# A minibinder against a VapC family toxin

The target was a type II toxin-antitoxin system VapC family toxin from Verrucomicrobiota.

Target sequence: MPMILLDTCTLLWLAMEPQKLSAHASTTLDQASIVWISAISAFEIAQKHAKGKLLLPLSPREWIETAMASHQLRLLPLDLESAVAAAALPNHHADPFDRLLIATAMHHQLTLVTPDPHIHAYPNLSTTW

Starting binder sequence: WPEEARELMQAFGRIVRRYQEALDEGSSDEVIESLERQLQAVREALLALLPRARREARRRARQ

Predicted structure:
């Protein structure tokens, strides 16, 4: 069973709006041996919250820790190889947060759980939804 | 306690959706204020839950 990585949208939905997950994504999460989230998603969430673009019931740090405990998620730090590789990705997707997540998934051989069809288009990336 | 936190997080998400819809629709001040009170109540419930979780985590770290 592959280990999986959530994109930021999937993490937010898992914690606060799980009805937005597809049935297949939900089953994949239930059956995965390890479910990773990236420090990049933590940054994106904290940044959106600081800008008033994301309402949270707790500080970003507390929210992430609570979501991790509630859903048995593990946090993956951003490594040098993934950070550099993100800049070299083909231009299927412009968002720097998503490019970092894609590069992370490729480097660590994780399946990226995402609803975004632009991410599914990347070659040599395992994705599901 | 992870189940309780999960339920409160989901409740918060549902109320935020209703709150954003009410703002977009131009709902009355009474409706908006009611939704804001509901958001605050969920925040308070989550904050009350956290000290219990921290005590449990400290016990496990000492074992």

Nothing was measured experimentally; all structures and binding effects are computational predictions.

## R to H at position 6

The starting design was the first template. Its R6, in helix 1, hydrogen-bonded to the backbone of target S70 and packed against S70 and H71. With H there, the mutant came out behind in the prediction. H6 still touched S70 but lost the hydrogen bond and the H71 contact, probably because the shorter side chain lacked the reach.

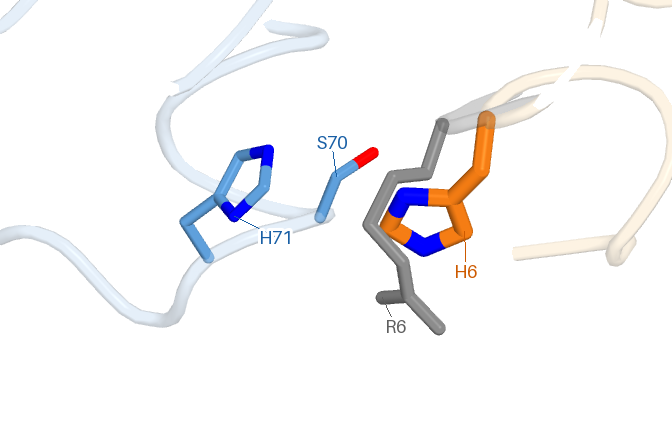
R to H at position 6 beside target S70 and H71, with the old side chain gray, the new one orange and target residues blue. The close-ups each come from a single predicted structure, whose polar contacts are dashed; the discussion ignores those that don't recur across predictions.

## F to Y at position 12

Binder F12, in helix 1, lay against the target loop residues L55, L56 and P57. Changing it to Y was expected neither to help nor to hurt. Y12 kept that packing and hydrogen-bonded to the L56 backbone, but binder R43 lost its own bond to that backbone, so gain and loss may have cancelled.

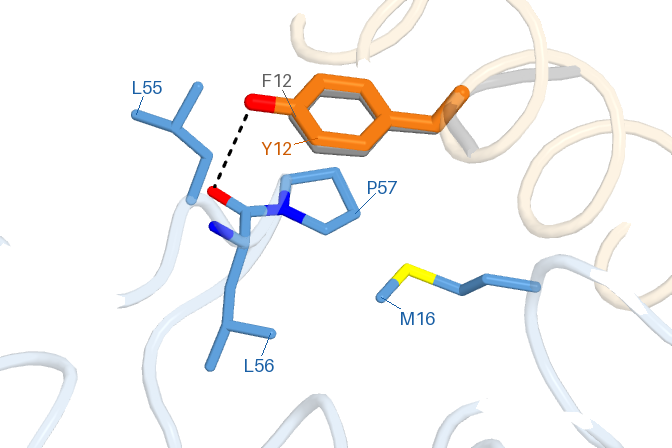
F to Y at position 12, with target M16, L55, L56 and P57.

## F to W at position 12

The same F12, resting on target L55, L56 and P57, was next replaced by W. This was predicted to stabilize the complex, and the mutant became the template. W12 kept the packing and added a hydrogen bond to the L55 backbone. Binder R43 stopped packing on P57 but retained its bond to L56. The indole likely suited this loop by offering a broad nonpolar face and a donor that did not compete with R43.

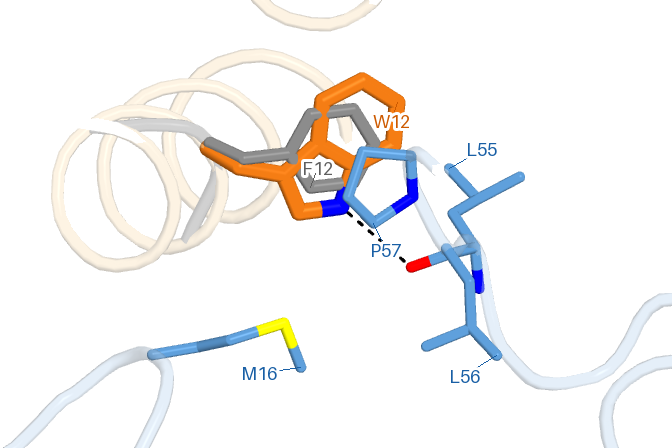
F to W at position 12, with target M16, L55, L56 and P57.

## P to K at position 2 and L to I at position 47

Binder P2, at the start of helix 1, only grazed target S70, while L47 in helix 2 packed on target L58. The double mutant came out ahead in the prediction and was carried forward as the template. K2 lay against A69 and S70, whereas I47 hardly reached L58. Elsewhere, binder R43, L46 and L50 picked up contacts with target P57, L58 and E62, respectively. Either the longer lysine or a resettling of helix 2 could have been responsible.

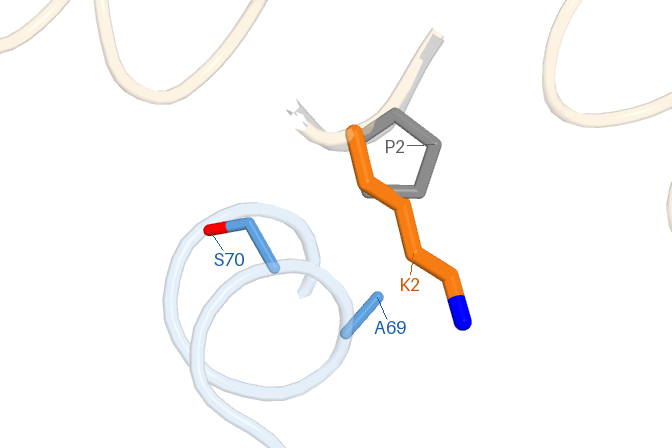
P to K at position 2, with target A69 and S70.

## R to L at position 43

In helix 2, binder R43 hydrogen-bonded to the backbone of target L56 and packed on P57. Leucine in its place was expected to hurt binding. L43 could make no side-chain hydrogen bond and only brushed P57. Binder M9 gained a contact with P57, but R6 lost its packing on S70 and L46 its packing on L58. The cost may have come from this wider shift rather than from the missing bond alone.

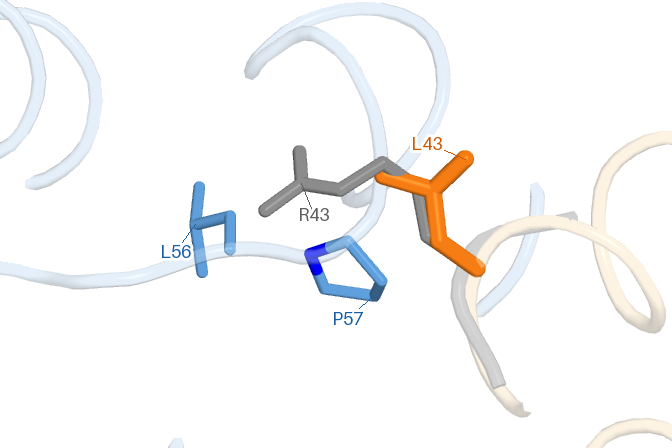
R to L at position 43, with target L56 and P57.

## Q to N at position 20

Binder Q20, in helix 1, had no lasting contact with the target. Shortening it to N left the prediction essentially unchanged. N20 made no steady contact either, consistent with a position outside the interface.

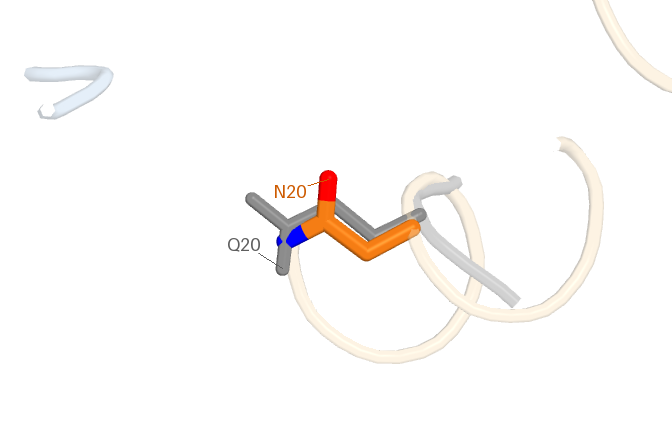
Q to N at position 20, with no target residue near enough to draw.

## M to F at position 9 and V to I at position 31

Binder M9 packed against W63 and T66 on a target helix, while V31 in helix 2 had no steady partner on the target. The pair came out level with the template in the prediction. I31 stayed out of contact, but F9 touched A15, M16, P57, L58 and A67 as well as W63 and T66. The contacts did not explain why such broad packing brought no gain.

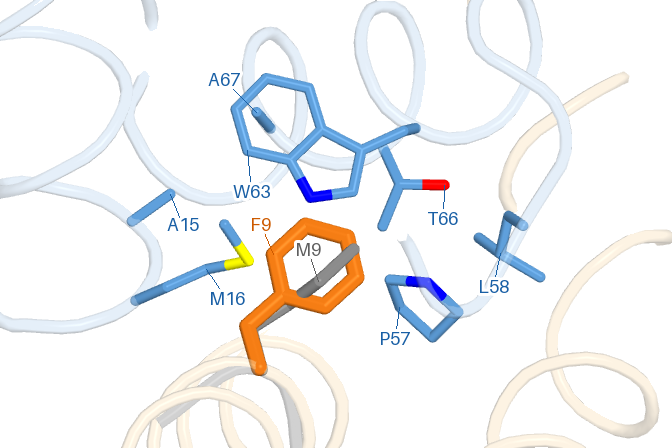
M to F at position 9, with target A15, M16, P57, L58, W63, T66 and A67.

## R to E at position 6 and W to E at position 12

Binder R6 held target S70 and H71, and W12 covered L55 through P57, each with a hydrogen bond to the backbone. Turning both into glutamate was predicted to destabilize the complex severely. The mutant could not be placed reliably on the target, so no new contacts could be read. A carboxylate cannot donate to a backbone carbonyl and is costly to bury against leucine and proline, so either mutation could have done the damage.

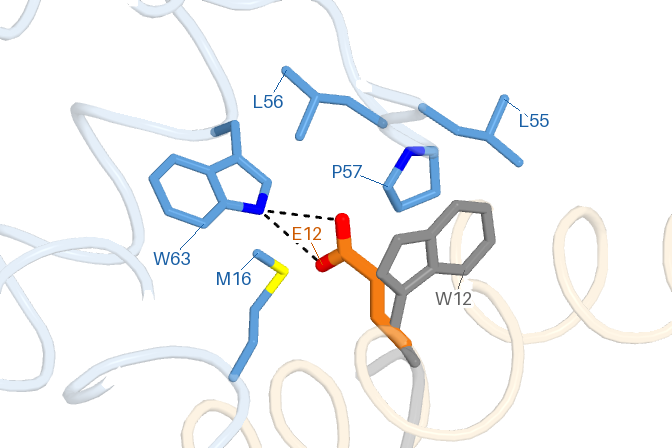
W to E at position 12, with target M16, L55, L56, P57 and W63.

## Q to E at position 40 and P to A at position 51

Neither Q40 nor P51, both in binder helix 2, touched the target consistently. Together the mutations were predicted to stabilize the complex, and this mutant took over as the template. E40 and A51 also lacked steady contacts, and binder L50 lost its packing on target E62, so the interface offered no explanation. Replacing a proline within a helix restores a backbone NH and may have steadied the binder, but that mutation was not tested alone.

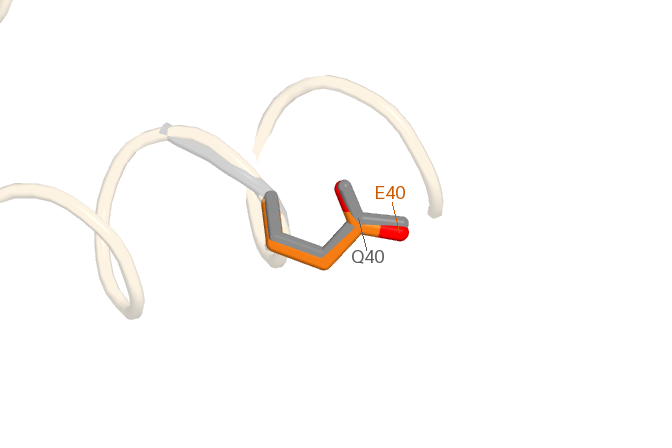
Q to E at position 40, with no target residue near enough to draw.

## K to H at position 2 and W to I at position 12

Binder K2 rested on target A69 and S70, and W12 packed along L55 through P57 while bonding to the L55 backbone. This mutant came out far behind in the prediction. H2 preserved the lysine's contacts, but I12 touched only P57. Binder R43 also lost its bond to L56, and L46 its packing on P57. The losses clustered at the target loop, suggesting that isoleucine was too small to replace the ring, although a contribution from H2 could not be excluded.

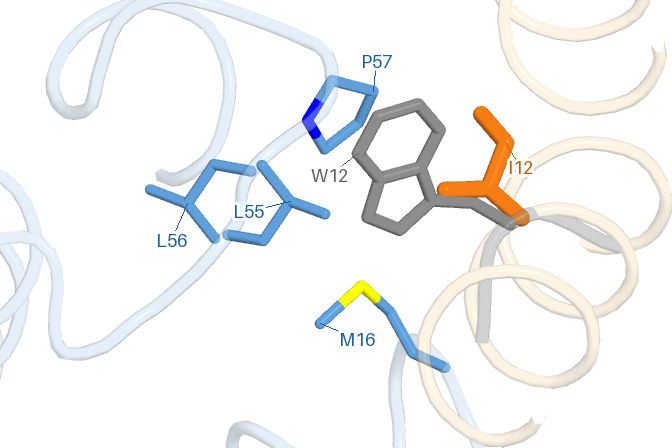
W to I at position 12, with target M16, L55, L56 and P57.

## L to F at position 50

Binder L50, in helix 2, packed on target L58. Enlarging it to F was expected to hurt. F50 kept L58 and reached T66, and binder M9 gained a contact with P57. The added contacts did not account for the result; perhaps the rigid ring fitted this edge of the interface less comfortably than leucine.

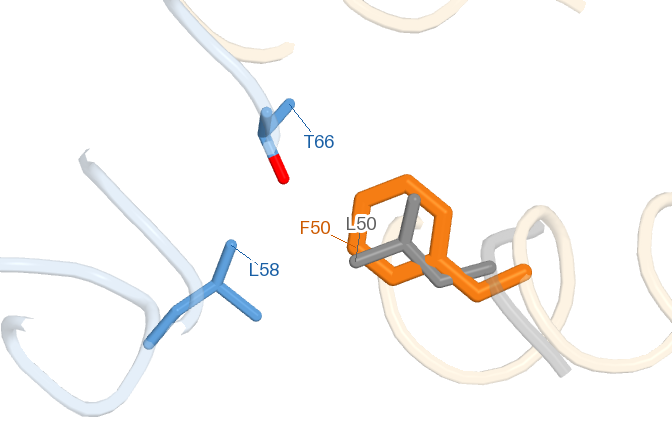
L to F at position 50, with target L58 and T66.

## R to G at position 43

In the current template, binder R43 hydrogen-bonded to the backbones of target L56 and P57 and packed on P57. Removing the side chain made no appreciable difference to predicted binding. G43 merely grazed P57, and no other contacts changed. The arginine's bonds therefore seemed dispensable, and the earlier leucine had more likely suffered from an awkward fit.

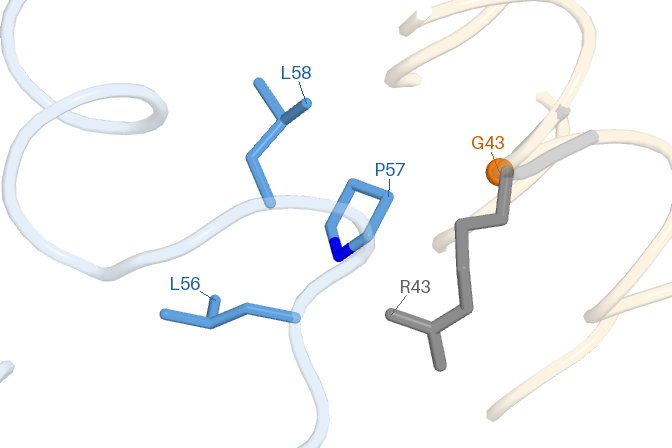
R to G at position 43, with target L56, P57 and L58.

## R to K at position 6 and R to Q at position 17

Binder R6 bonded to the backbone of target S70 and packed on S70 and H71, while binder R17 formed a salt bridge with target E17. The mutant came out neither ahead nor behind in the prediction. K6 reproduced the arginine's contacts, as a long, flexible donor might. Q17 gave up the salt bridge and only skimmed target E17 and Q19, suggesting that the bridge was worth little, unless the lysine compensated.

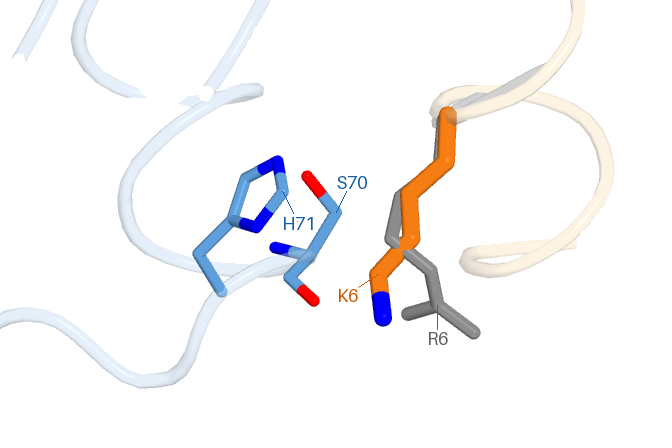
R to K at position 6, with target S70 and H71.

## M to L at position 9

Binder M9 sat against target W63 and T66. With leucine there, the predicted stability of the complex was much the same. L9 packed on A15 instead, and binder K2 lost its contact with S70. The site appeared to accept nonpolar side chains of several shapes.

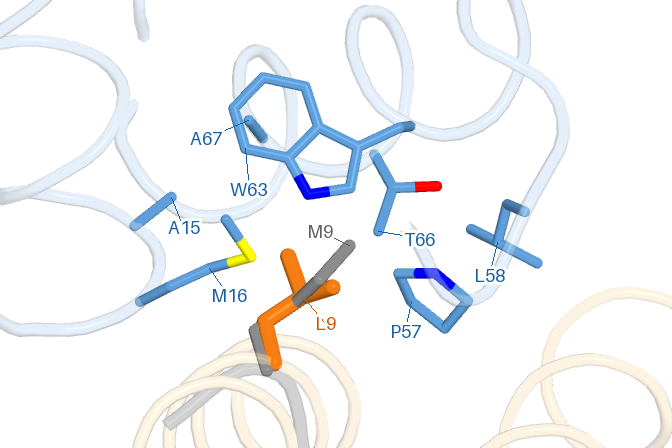
M to L at position 9, with target A15, M16, P57, L58, W63, T66 and A67.

## R to W at position 43 and L to I at position 50

Binder R43 bonded to the target backbone at L56 and P57, and L50 lay on L58. A large destabilization was predicted for this pair. W43 packed on P57 without the hydrogen bonds, I50 still touched L58, and binder L46 lost L58, as it had with L43. Since glycine was tolerated at 43, misplaced bulk seemed a likelier cause than the missing bonds, though the β-branched I50 may have shared the blame.

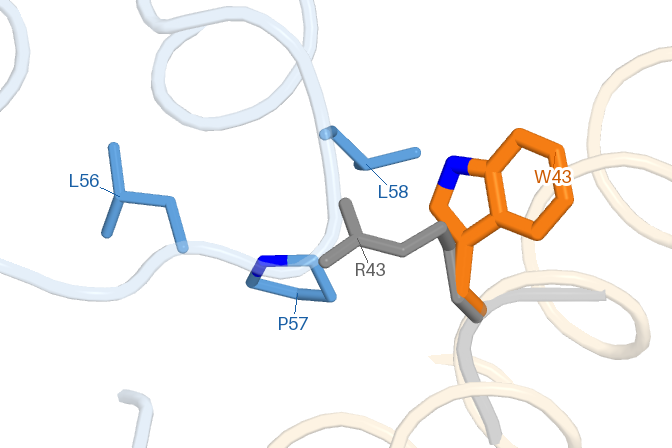
R to W at position 43, with target L56, P57 and L58.

## Q to R at position 10 and E to Q at position 40

Binder Q10, in helix 1, packed on target P18, whereas E40 had no steady contact. The combination was expected to leave binding about where it was. R10 lay on P18 too, probably through its aliphatic stem, and Q40 remained out of contact. That the glutamate could be reverted hinted that A51 had mattered more in the earlier gain, although R10 clouded the comparison.

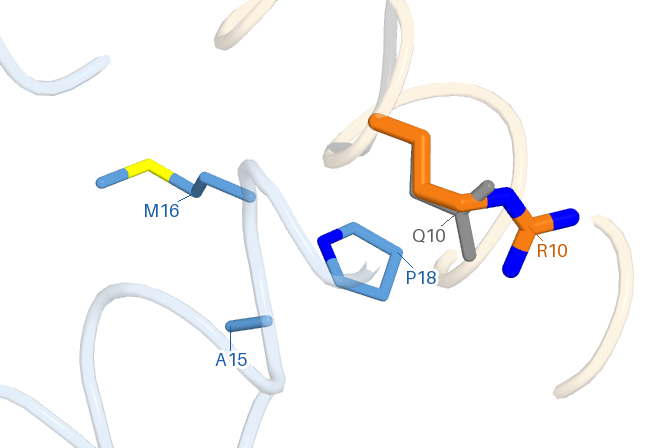
Q to R at position 10, with target A15, M16 and P18.

## V to A at position 16 and S to P at position 28

Binder V16 packed on target L55, and S28, in the loop between the binder's helices, had no regular target contact. The prediction put this mutant on a par with the template. A16 scarcely reached L55, P28 stayed clear of the target, and binder R17 came near the like-charged target K20. With binder W12 and Y19 also covering L55, the valine may have been partly redundant.

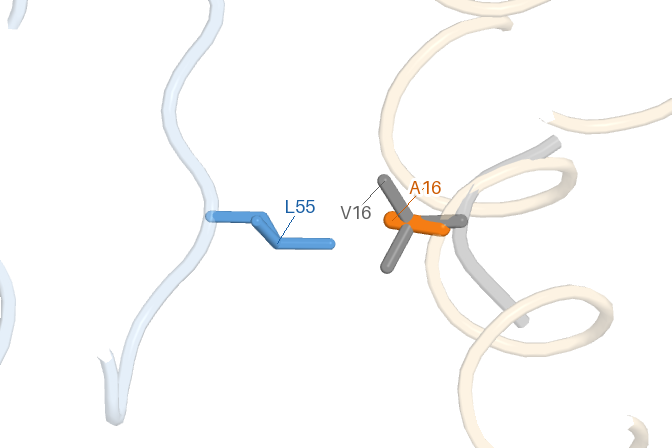
V to A at position 16, with target L55.

## E to R at position 7

Binder E7, in helix 1, made no persistent contact with the target. Reversing its charge was predicted neither to stabilize nor to destabilize the complex. R7 found no partner either, presumably because it faced solvent.

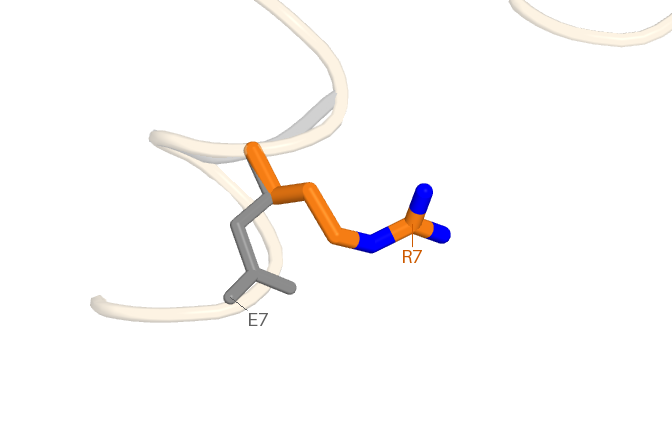
E to R at position 7, with no target residue near enough to draw.

## The final design

The best design carried P to K at position 2, F to W at position 12, Q to E at position 40, L to I at position 47 and P to A at position 51. It came out far ahead of the starting binder in the prediction, with a confidently modelled interface.

Final binder sequence: WKEEARELMQAWGRIVRRYQEALDEGSSDEVIESLERQLEAVREALIALLARARREARRRARQ

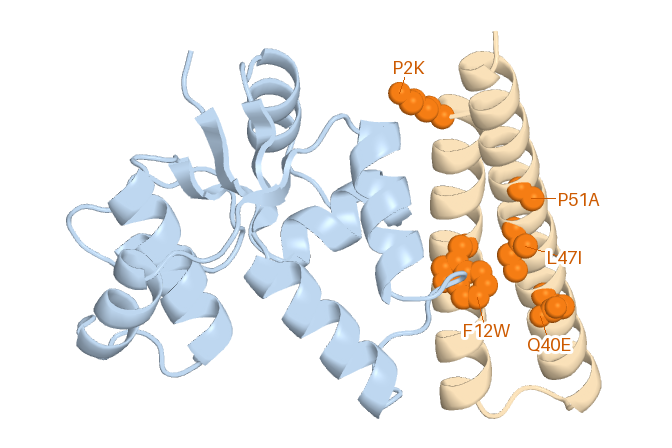
The final complex, with the target pale blue, the binder pale orange and side chains that differ from the start as orange spheres.

## What this target wants from a binder

Above all, the predictions favored covering the target loop from L55 to L58. Binder position 12 did best with W, which combined aromatic packing with a hydrogen bond to the L55 backbone. Binder V16, Y19, L46 and L50 completed this nonpolar patch, with leucine preferred over phenylalanine at 50.

At target S70 and H71, the predictions favored a long, positively charged donor at binder position 6, either R or K, with K2 nearby on A69 and S70. Position 9 accepted M, L or F, and positions 10, 16 and 17 also appeared tolerant. Position 43 worked with R or G. A proline-free helix at 51 was part of a favorable pair, though never isolated.

The predictions argued against H at 6, L at 43 and F at 50. The largest computed losses came from double mutants that put E or I at 12, or W at 43. Extra contacts alone did not reliably improve predicted binding.